The target is the N-terminal domain of pig insulin-like growth factor-binding protein 2.

Target sequence: VLFRCPPCTPESLAACRPPPAAPPSAGAGPAGDSRAPCELVREPGCGCCSVCARLEGERCGVYTPRCAQGLRCYPHPGSELPLQALVLGEGTCEKR

The site takes in the start of the target chain, several loops, a strand and a helical stretch, and it mixes hydrophobic side chains with arginines. The binder is an antibody Fv with a heavy chain (HC) and a light chain (LC), each numbered sequentially.

Starting design: VH: EVQLVQSGAEVKKPGSSVKVSCKASGGGFEDHAISWVRQAPGQGLEWMGAILPYFFMSNYAQKFQGRVTITADESTSTAYMELSSLRSEDTAVYYCARVGFYELLLDYWGQGTLVTVSS VL: NFMLTQPHSVSESPGKTVTISCTRSSGSIGSGPVQWYQQRPGSAPTTVIYEDSNRPSGVPDRFSGSIDSSSNSASLTISGLKTEDEADYYCQSAEFNNLIFVFGGGTKLTVL

Modelled complex:
Amino acid sequence: VLFRCPPCTPESLAACRPPPAAPPSAGAGPAGDSRAPCELVREPGCGCCSVCARLEGERCGVYTPRCAQGLRCYPHPGSELPLQALVLGEGTCEKR
Amino acid sequence: EVQLVQSGAEVKKPGSSVKVSCKASGGGFEDHAISWVRQAPGQGLEWMGAILPYFFMSNYAQKFQGRVTITADESTSTAYMELSSLRSEDTAVYYCARVGFYELLLDYWGQGTLVTVSS
Amino acid sequence: NFMLTQPHSVSESPGKTVTISCTRSSGSIGSGPVQWYQQRPGSAPTTVIYEDSNRPSGVPDRFSGSIDSSSNSASLTISGLKTEDEADYYCQSAEFNNLIFVFGGGTKLTVL
Repeated sequence: VLFRCPPCTPESLAACRPPPAAPPSAGAGPAGDSRAPCELVREPGCGCCSVCARLEGERCGVYTPRCAQGLRCYPHPGSELPLQALVLGEGTCEKR
Repeated sequence: EVQLVQSGAEVKKPGSSVKVSCKASGGGFEDHAISWVRQAPGQGLEWMGAILPYFFMSNYAQKFQGRVTITADESTSTAYMELSSLRSEDTAVYYCARVGFYELLLDYWGQGTLVTVSS
Repeated sequence: NFMLTQPHSVSESPGKTVTISCTRSSGSIGSGPVQWYQQRPGSAPTTVIYEDSNRPSGVPDRFSGSIDSSSNSASLTISGLKTEDEADYYCQSAEFNNLIFVFGGGTKLTVL
């Protein structure tokens, strides 16, 4: 979350687009006419809206959506500059 | 409202260690870095290091590398700074501050913790 | 691995204007955001300028910040000086990729 972001108001939250459905054939459970919803996390930066959390095995970093509950964003174990890797989005969501 | 509350003042002997806590409230602990800054009497602000609690990653000013350890406990929204091998010149007020990732601004500061090192 | 250099002290009369400089030793001043903090005795610092020139809510518009790439410096300008502006002022910047923060040495502002 960025410093000095405007507060999220009921009006700004009402303007949010619905989060995207889970991708087709991504293991989503059955739903009426759409894919199962993803776990929602706050969009990165000053955004007020929700986006899908990153799943196990997906890339992640400081500026990407957070990993799903139970996961954490780790840099590659052999990285010489792990903080820089996370800033560049070169982490992977893995179990804690 | 974001608040950072630090542990109380400490008096330490040379050669010992001190661990100062910084409890955050008002949300956003996992979404921000916590920076530690000290100020010796009559002196300026001196950055010591920071932690990214979500990533379990710390970085330190070169001057303090090897003597400082910064950790976090997400379950209590608390960051810690431990300084070892204390010397009289480590007498200072120690502040924690929340960092905005995009601006790298220390936007909220704790009240400060006085650590006095004397024999 | 850069330093920020500020004058040790400045003074000026009420109603006048003062400018406090903050010169970066290596790398461009524009490569990271510059913040300015005000600190009164016994208190934690508070922000008066962030991202080079923005004022937080509640900071009077007589405080302004700027960047000068030719001198590789930032400046805090306080116009219409008031006695309440007497404080220490610190500039701060950072290296984005390393999560490294650097403070200037601080400037004591005296309002005569």

All structures here are modeled, and every statement about binding is a prediction from those models, not a measurement. Each mutant is compared with the working design, the best one so far.

What does HC Glu103→Val do in CDR-H3? It ranks about the same and is not kept. An acid gives way to a small hydrophobic branch, but neither version has a reliable placement on the target, so no contacts can be compared.

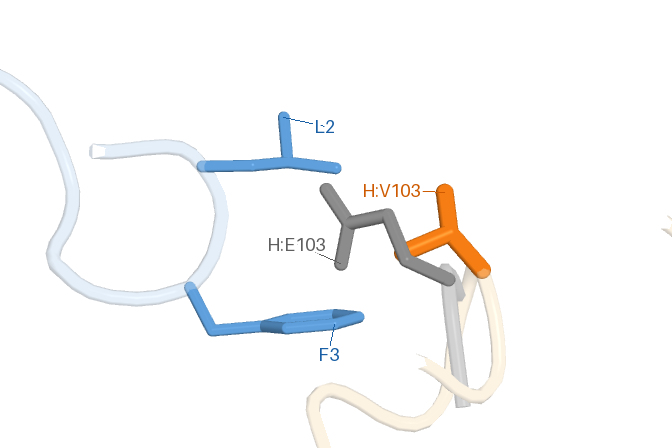
HC Glu103→Val, with the old side chain in gray, the new one in orange, and target Leu2 and Phe3 in blue. Here and below, any dashes link polar atoms that lie close in one sampled model; some don't hold up in repeat predictions, and the text doesn't count them.

How does LC Asn97→His fare in CDR-L3? Computed binding holds level, and Asn stays. The docking is uncertain with either the amide or the imidazole ring.

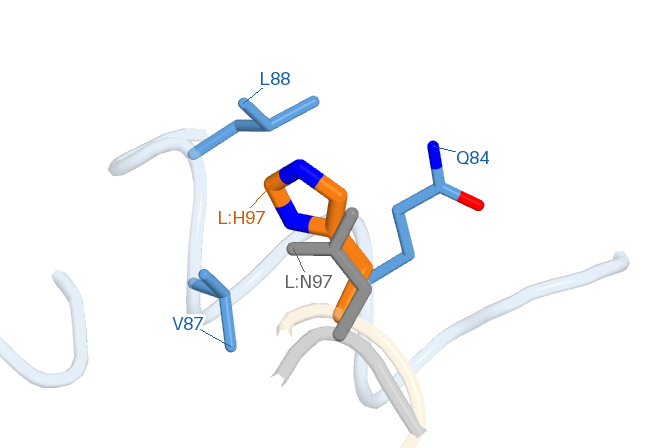
LC Asn97→His, shown with target Gln84, Val87 and Leu88.

What follows from LC Pro56→Glu in CDR-L2? The rank hardly moves, so Pro remains. Trading a rigid ring for a flexible acid leaves the binder's position unresolved.

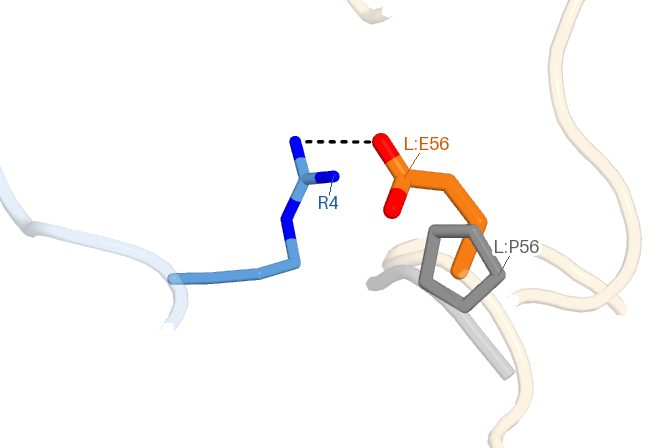
LC Pro56→Glu with target Arg4, the old binder overlaid on the new pose.

What about HC Phe101→Trp in CDR-H3? Predicted affinity is essentially unchanged, and Phe is retained. The larger aromatic ring still yields no trustworthy model of the complex.

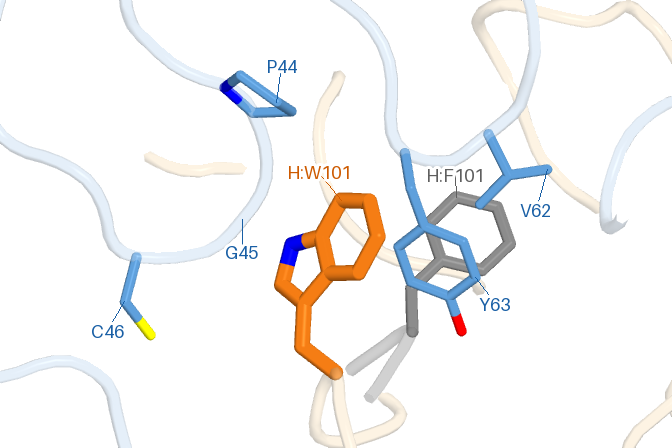
HC Phe101→Trp with target Pro44, Gly45, Cys46, Val62 and Tyr63.

How does HC Tyr54→Phe compare in CDR-H2? It ranks worse and is dropped. Only a hydroxyl is removed, which suggests that this group is useful, although both structures are too uncertain to identify a partner for it.

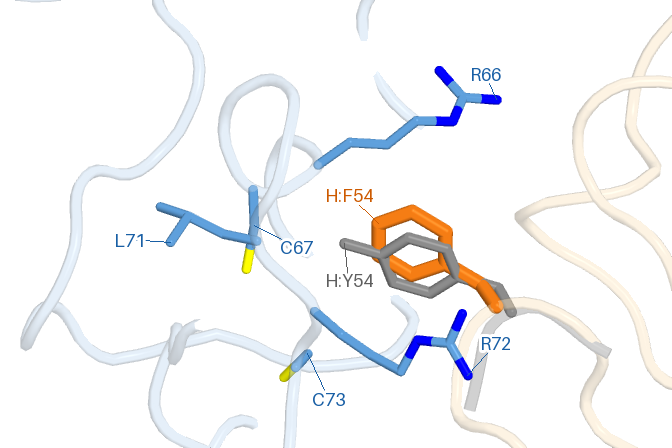
HC Tyr54→Phe with target Arg66, Cys67, Leu71, Arg72 and Cys73.

What does HC Glu30→Leu do in CDR-H1? Computed binding goes up sharply, and this mutant becomes the working design. The binder now has a credible placement, with the backbone of HC Leu30 hydrogen-bonded to target Arg66. A backbone bond does not require leucine, so it cannot by itself explain the gain. Perhaps a nonpolar side chain helps the loop adopt a suitable shape.

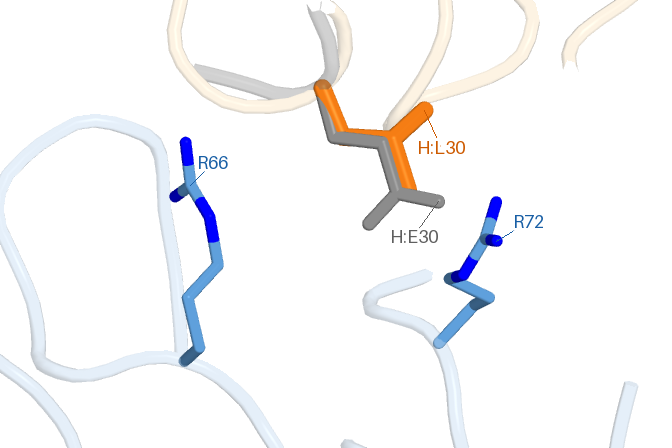
HC Glu30→Leu with target Arg66 and Arg72.

What comes of HC Tyr102→Phe in CDR-H3? It is expected to reduce affinity, so Tyr stays. Both rings lie against target Pro44, Gly45 and Tyr63, and Phe also reaches Leu2. HC His32 gains packing and a hydrogen bond with target Val1, and HC Asn59 meets target Leu83, but LC Pro56 comes away from target Phe3. That loss may outweigh the gains, though the contacts do not settle it.

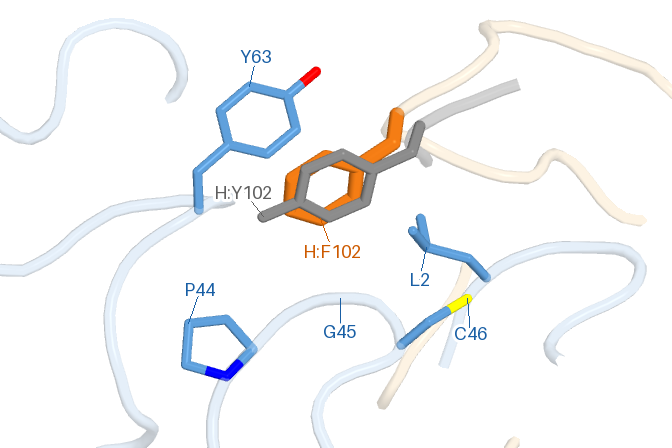
HC Tyr102→Phe with target Leu2, Pro44, Gly45, Cys46 and Tyr63.

How does the framework change LC Tyr50→Trp fare? It ranks level with the working design and is set aside. Tyr only grazes target Phe3, whereas the broader Trp ring rests against it. LC Pro56 and Ser57 also meet target Leu2, and HC Tyr102 hydrogen-bonds to the backbone of target Gly45. The added contacts bring no evident advantage.

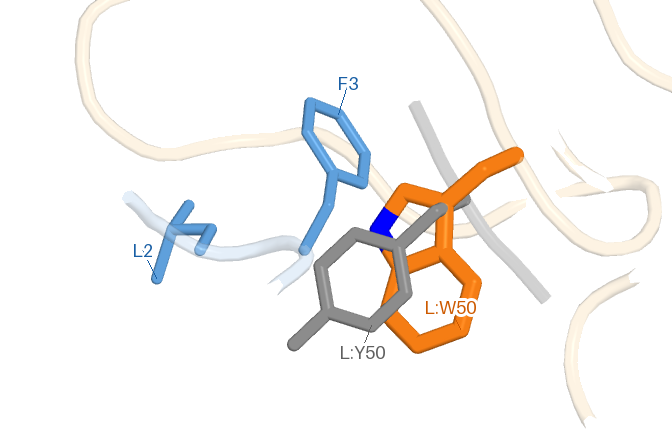
LC Tyr50→Trp with target Leu2 and Phe3.

What happens with LC Phe96→Arg in CDR-L3? The mutant ranks better and is carried forward. Phe sits against target Val62, Tyr63 and Val87, while Arg only brushes Val87. Meanwhile HC Asn59 gains contact with target Leu83, and LC Leu99 with target Val87. Replacing the stiff ring with a flexible, water-friendly side chain may let these neighbors settle onto the target's hydrophobic helix.

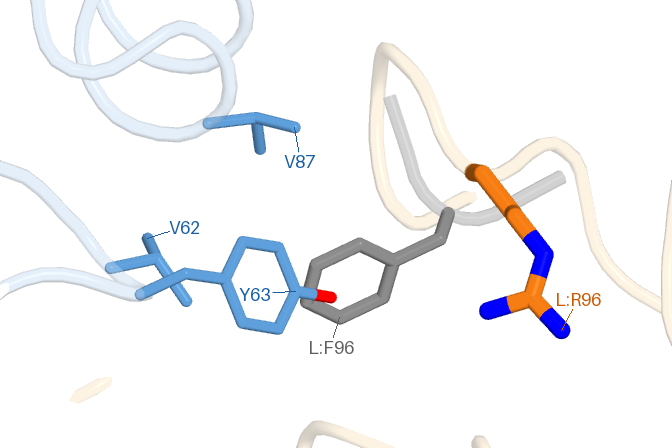
LC Phe96→Arg with target Val62, Tyr63 and Val87.

Where does HC Asn59→Leu in CDR-H2 rank? It comes out about even, and Asn is retained. Both side chains touch target Leu83, so their similar size may matter more than their polarity. New contacts from HC Leu30 and Pro53 to target Arg72, and a hydrogen bond from HC Tyr108 to target Arg4, do not lift the rank.

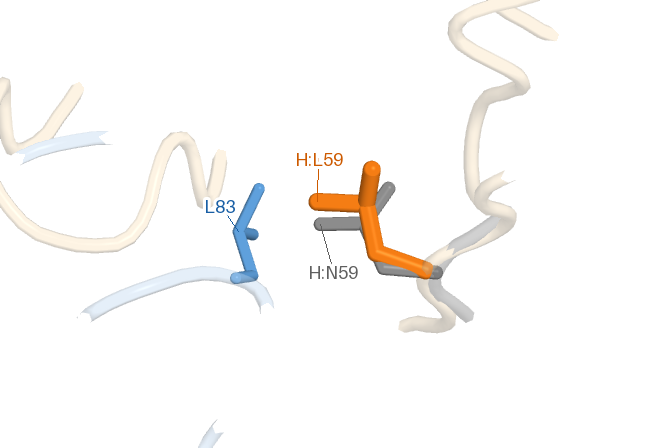
HC Asn59→Leu with target Leu83.

What is the effect of LC Pro56→Tyr in CDR-L2? Computed binding goes down, and the change is discarded. Pro lightly touches target Val1, Leu2 and Phe3, but Tyr finds no lasting partner. The binder shifts, bringing HC Leu52 against target Leu83 and HC Tyr102 against target Phe3 and Cys5. The bulky ring may fit poorly here. Glu was neutral at this position, though in a design with no settled placement.

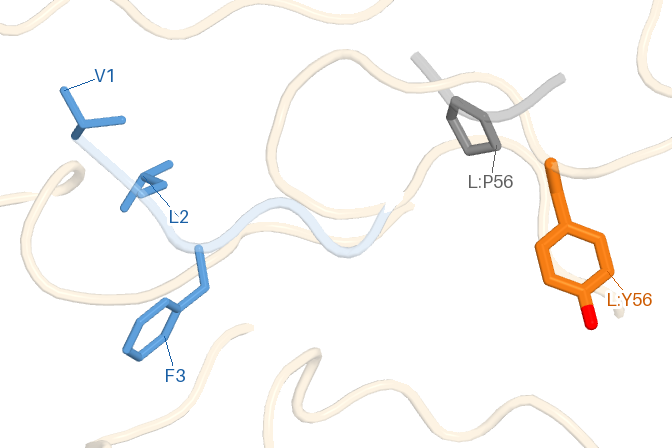
LC Pro56→Tyr with target Val1, Leu2 and Phe3.

How does HC Met57→Trp do in CDR-H2? It ranks far worse, so Met stays. Met nestles against target Pro82, Leu83 and Leu86, while Trp keeps only the first two. HC Asn59 and LC Leu99 lose target Leu83, and HC Phe101 loses its backbone hydrogen bond to target Tyr63. Fresh contacts with target Phe3 and Leu83 do not compensate. The rigid indole probably crowds a surface that slender Met can follow.

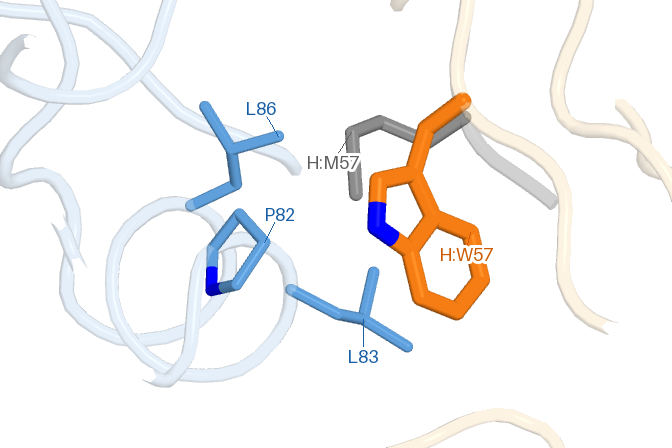
HC Met57→Trp with target Pro82, Leu83 and Leu86.

What results from HC Phe56→Glu in CDR-H2? Expected affinity is much the same, and Phe remains. The ring lies against target Arg72, Tyr74 and Arg96. Glu keeps the Tyr74 contact and forms a salt bridge with Arg96, while HC Asp31 and His32 pick up target Leu2. Charge pairing may roughly replace the lost aromatic packing on this basic patch.

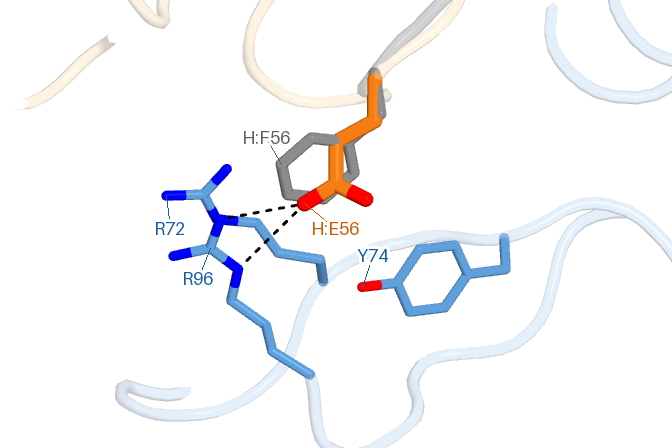
HC Phe56→Glu with target Arg72, Tyr74 and Arg96.

What does HC Tyr102→Phe in CDR-H3 do in the present working design? It is expected to enhance affinity and is adopted. Tyr here contacts target Gly45 and Tyr63, and Phe adds Pro44. The backbone of HC Pro53 gains a hydrogen bond to target Arg72, while HC Met57 loses target Leu86. The same change ranked worse before, and the two backgrounds differ only by LC Phe96→Arg. That change plausibly alters how the ring sits, so that shedding the hydroxyl now improves its fit against nonpolar Pro44.

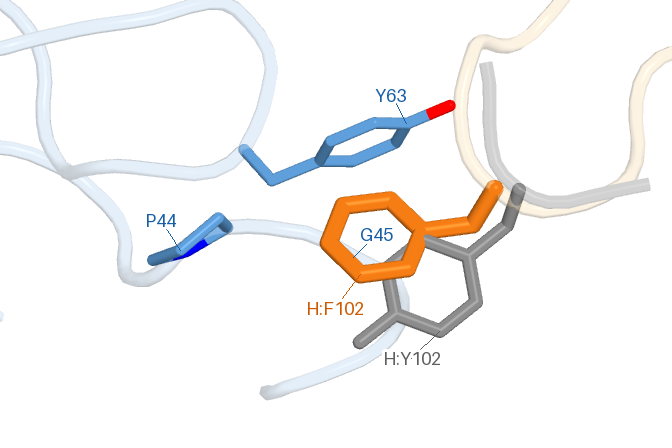
HC Tyr102→Phe with target Pro44, Gly45 and Tyr63.

How does HC Leu30→Gln compare in CDR-H1? Computed binding goes down, and Leu is kept. Leu scarcely reaches target Arg72, whereas Gln hydrogen-bonds to it and, through its backbone, to target Arg66. HC Glu103 also gains a salt bridge with target Arg4. However, the backbone bond from HC Pro53 to target Arg72 disappears, so the amide may be competing for that arginine.

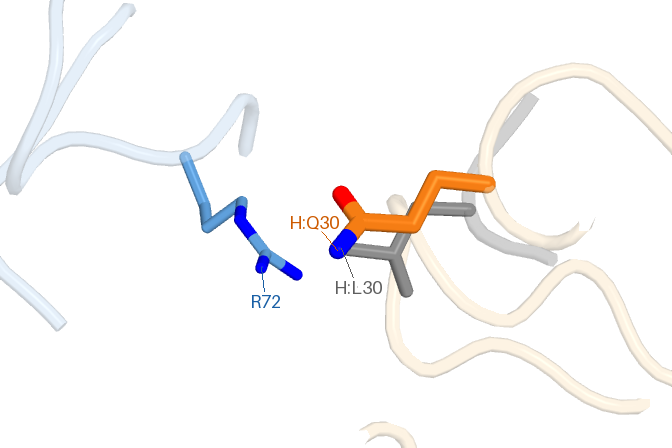
HC Leu30→Gln with target Arg72.

What about HC Leu30→Tyr in the same loop? This mutant ranks worse and is not taken up. In place of Leu's glancing contact, Tyr presses against target Arg66 and Arg72 and hydrogen-bonds to both, using its backbone for Arg66. HC Pro53 again loses its bond to target Arg72, and HC Phe56 loses target Tyr74 and Arg96. As with Gln, engaging Arg72 from here seems to come at the expense of CDR-H2.

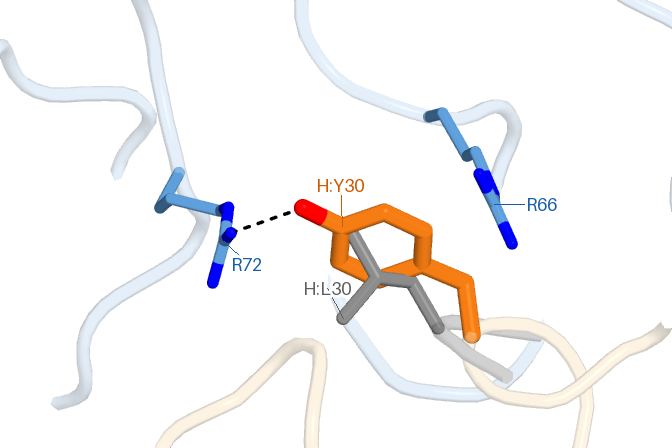
HC Leu30→Tyr with target Arg66 and Arg72.

The best design overall combines HC Glu30→Leu, LC Phe96→Arg and HC Tyr102→Phe. It ranks far better than the start, and its interface is modeled with confidence.

Final design: VH: EVQLVQSGAEVKKPGSSVKVSCKASGGGFLDHAISWVRQAPGQGLEWMGAILPYFFMSNYAQKFQGRVTITADESTSTAYMELSSLRSEDTAVYYCARVGFFELLLDYWGQGTLVTVSS VL: NFMLTQPHSVSESPGKTVTISCTRSSGSIGSGPVQWYQQRPGSAPTTVIYEDSNRPSGVPDRFSGSIDSSSNSASLTISGLKTEDEADYYCQSAERNNLIFVFGGGTKLTVL

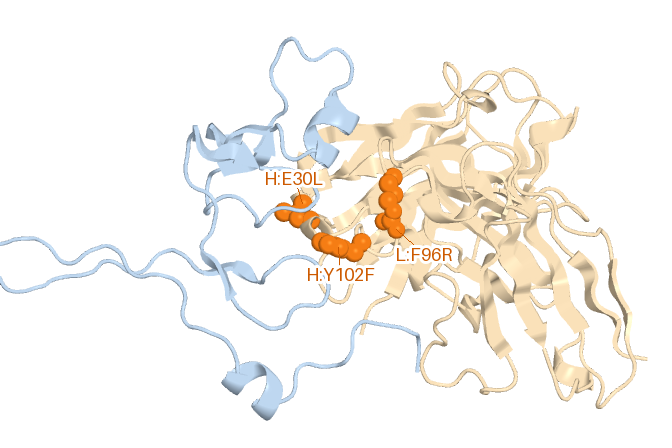
The whole final complex, with the target in pale blue, the binder in pale orange, and side chains that differ from the start as orange spheres.

The predictions favor a binder that covers this target's hydrophobic patches with aromatic and aliphatic side chains. In CDR-H2, HC Phe55 lies on target Gly61, Val62, Cys73 and Leu86. In CDR-H3, HC Phe101 and Phe102 share target Tyr63. HC Met57, HC Asn59 and LC Leu99 meet the helix, while HC Leu105 and Asp107 join LC Thr47, Tyr50 and Pro56 around target Phe3.

The target's arginines take acids and backbone partners. HC Asp31 pairs with target Arg66, HC Glu74 pairs with target Arg72 and Arg96, and the backbones of HC Pro53 and Tyr54 hold Arg72. HC Tyr54 also hydrogen-bonds to the backbone of target Cys67, a likely reason to keep its hydroxyl.

Among the variants tried, the models prefer Leu at HC 30, flexible Met at HC 57, and Arg at LC 96, with Phe at HC 102 favored only alongside that Arg. HC 56 accepts either Phe or Glu. They disfavor Glu, Gln or Tyr at HC 30, Phe at HC 54, and large rings at HC 57 or LC 56. They do not reliably reward extra contacts, so each change is best judged by what it does across the whole interface.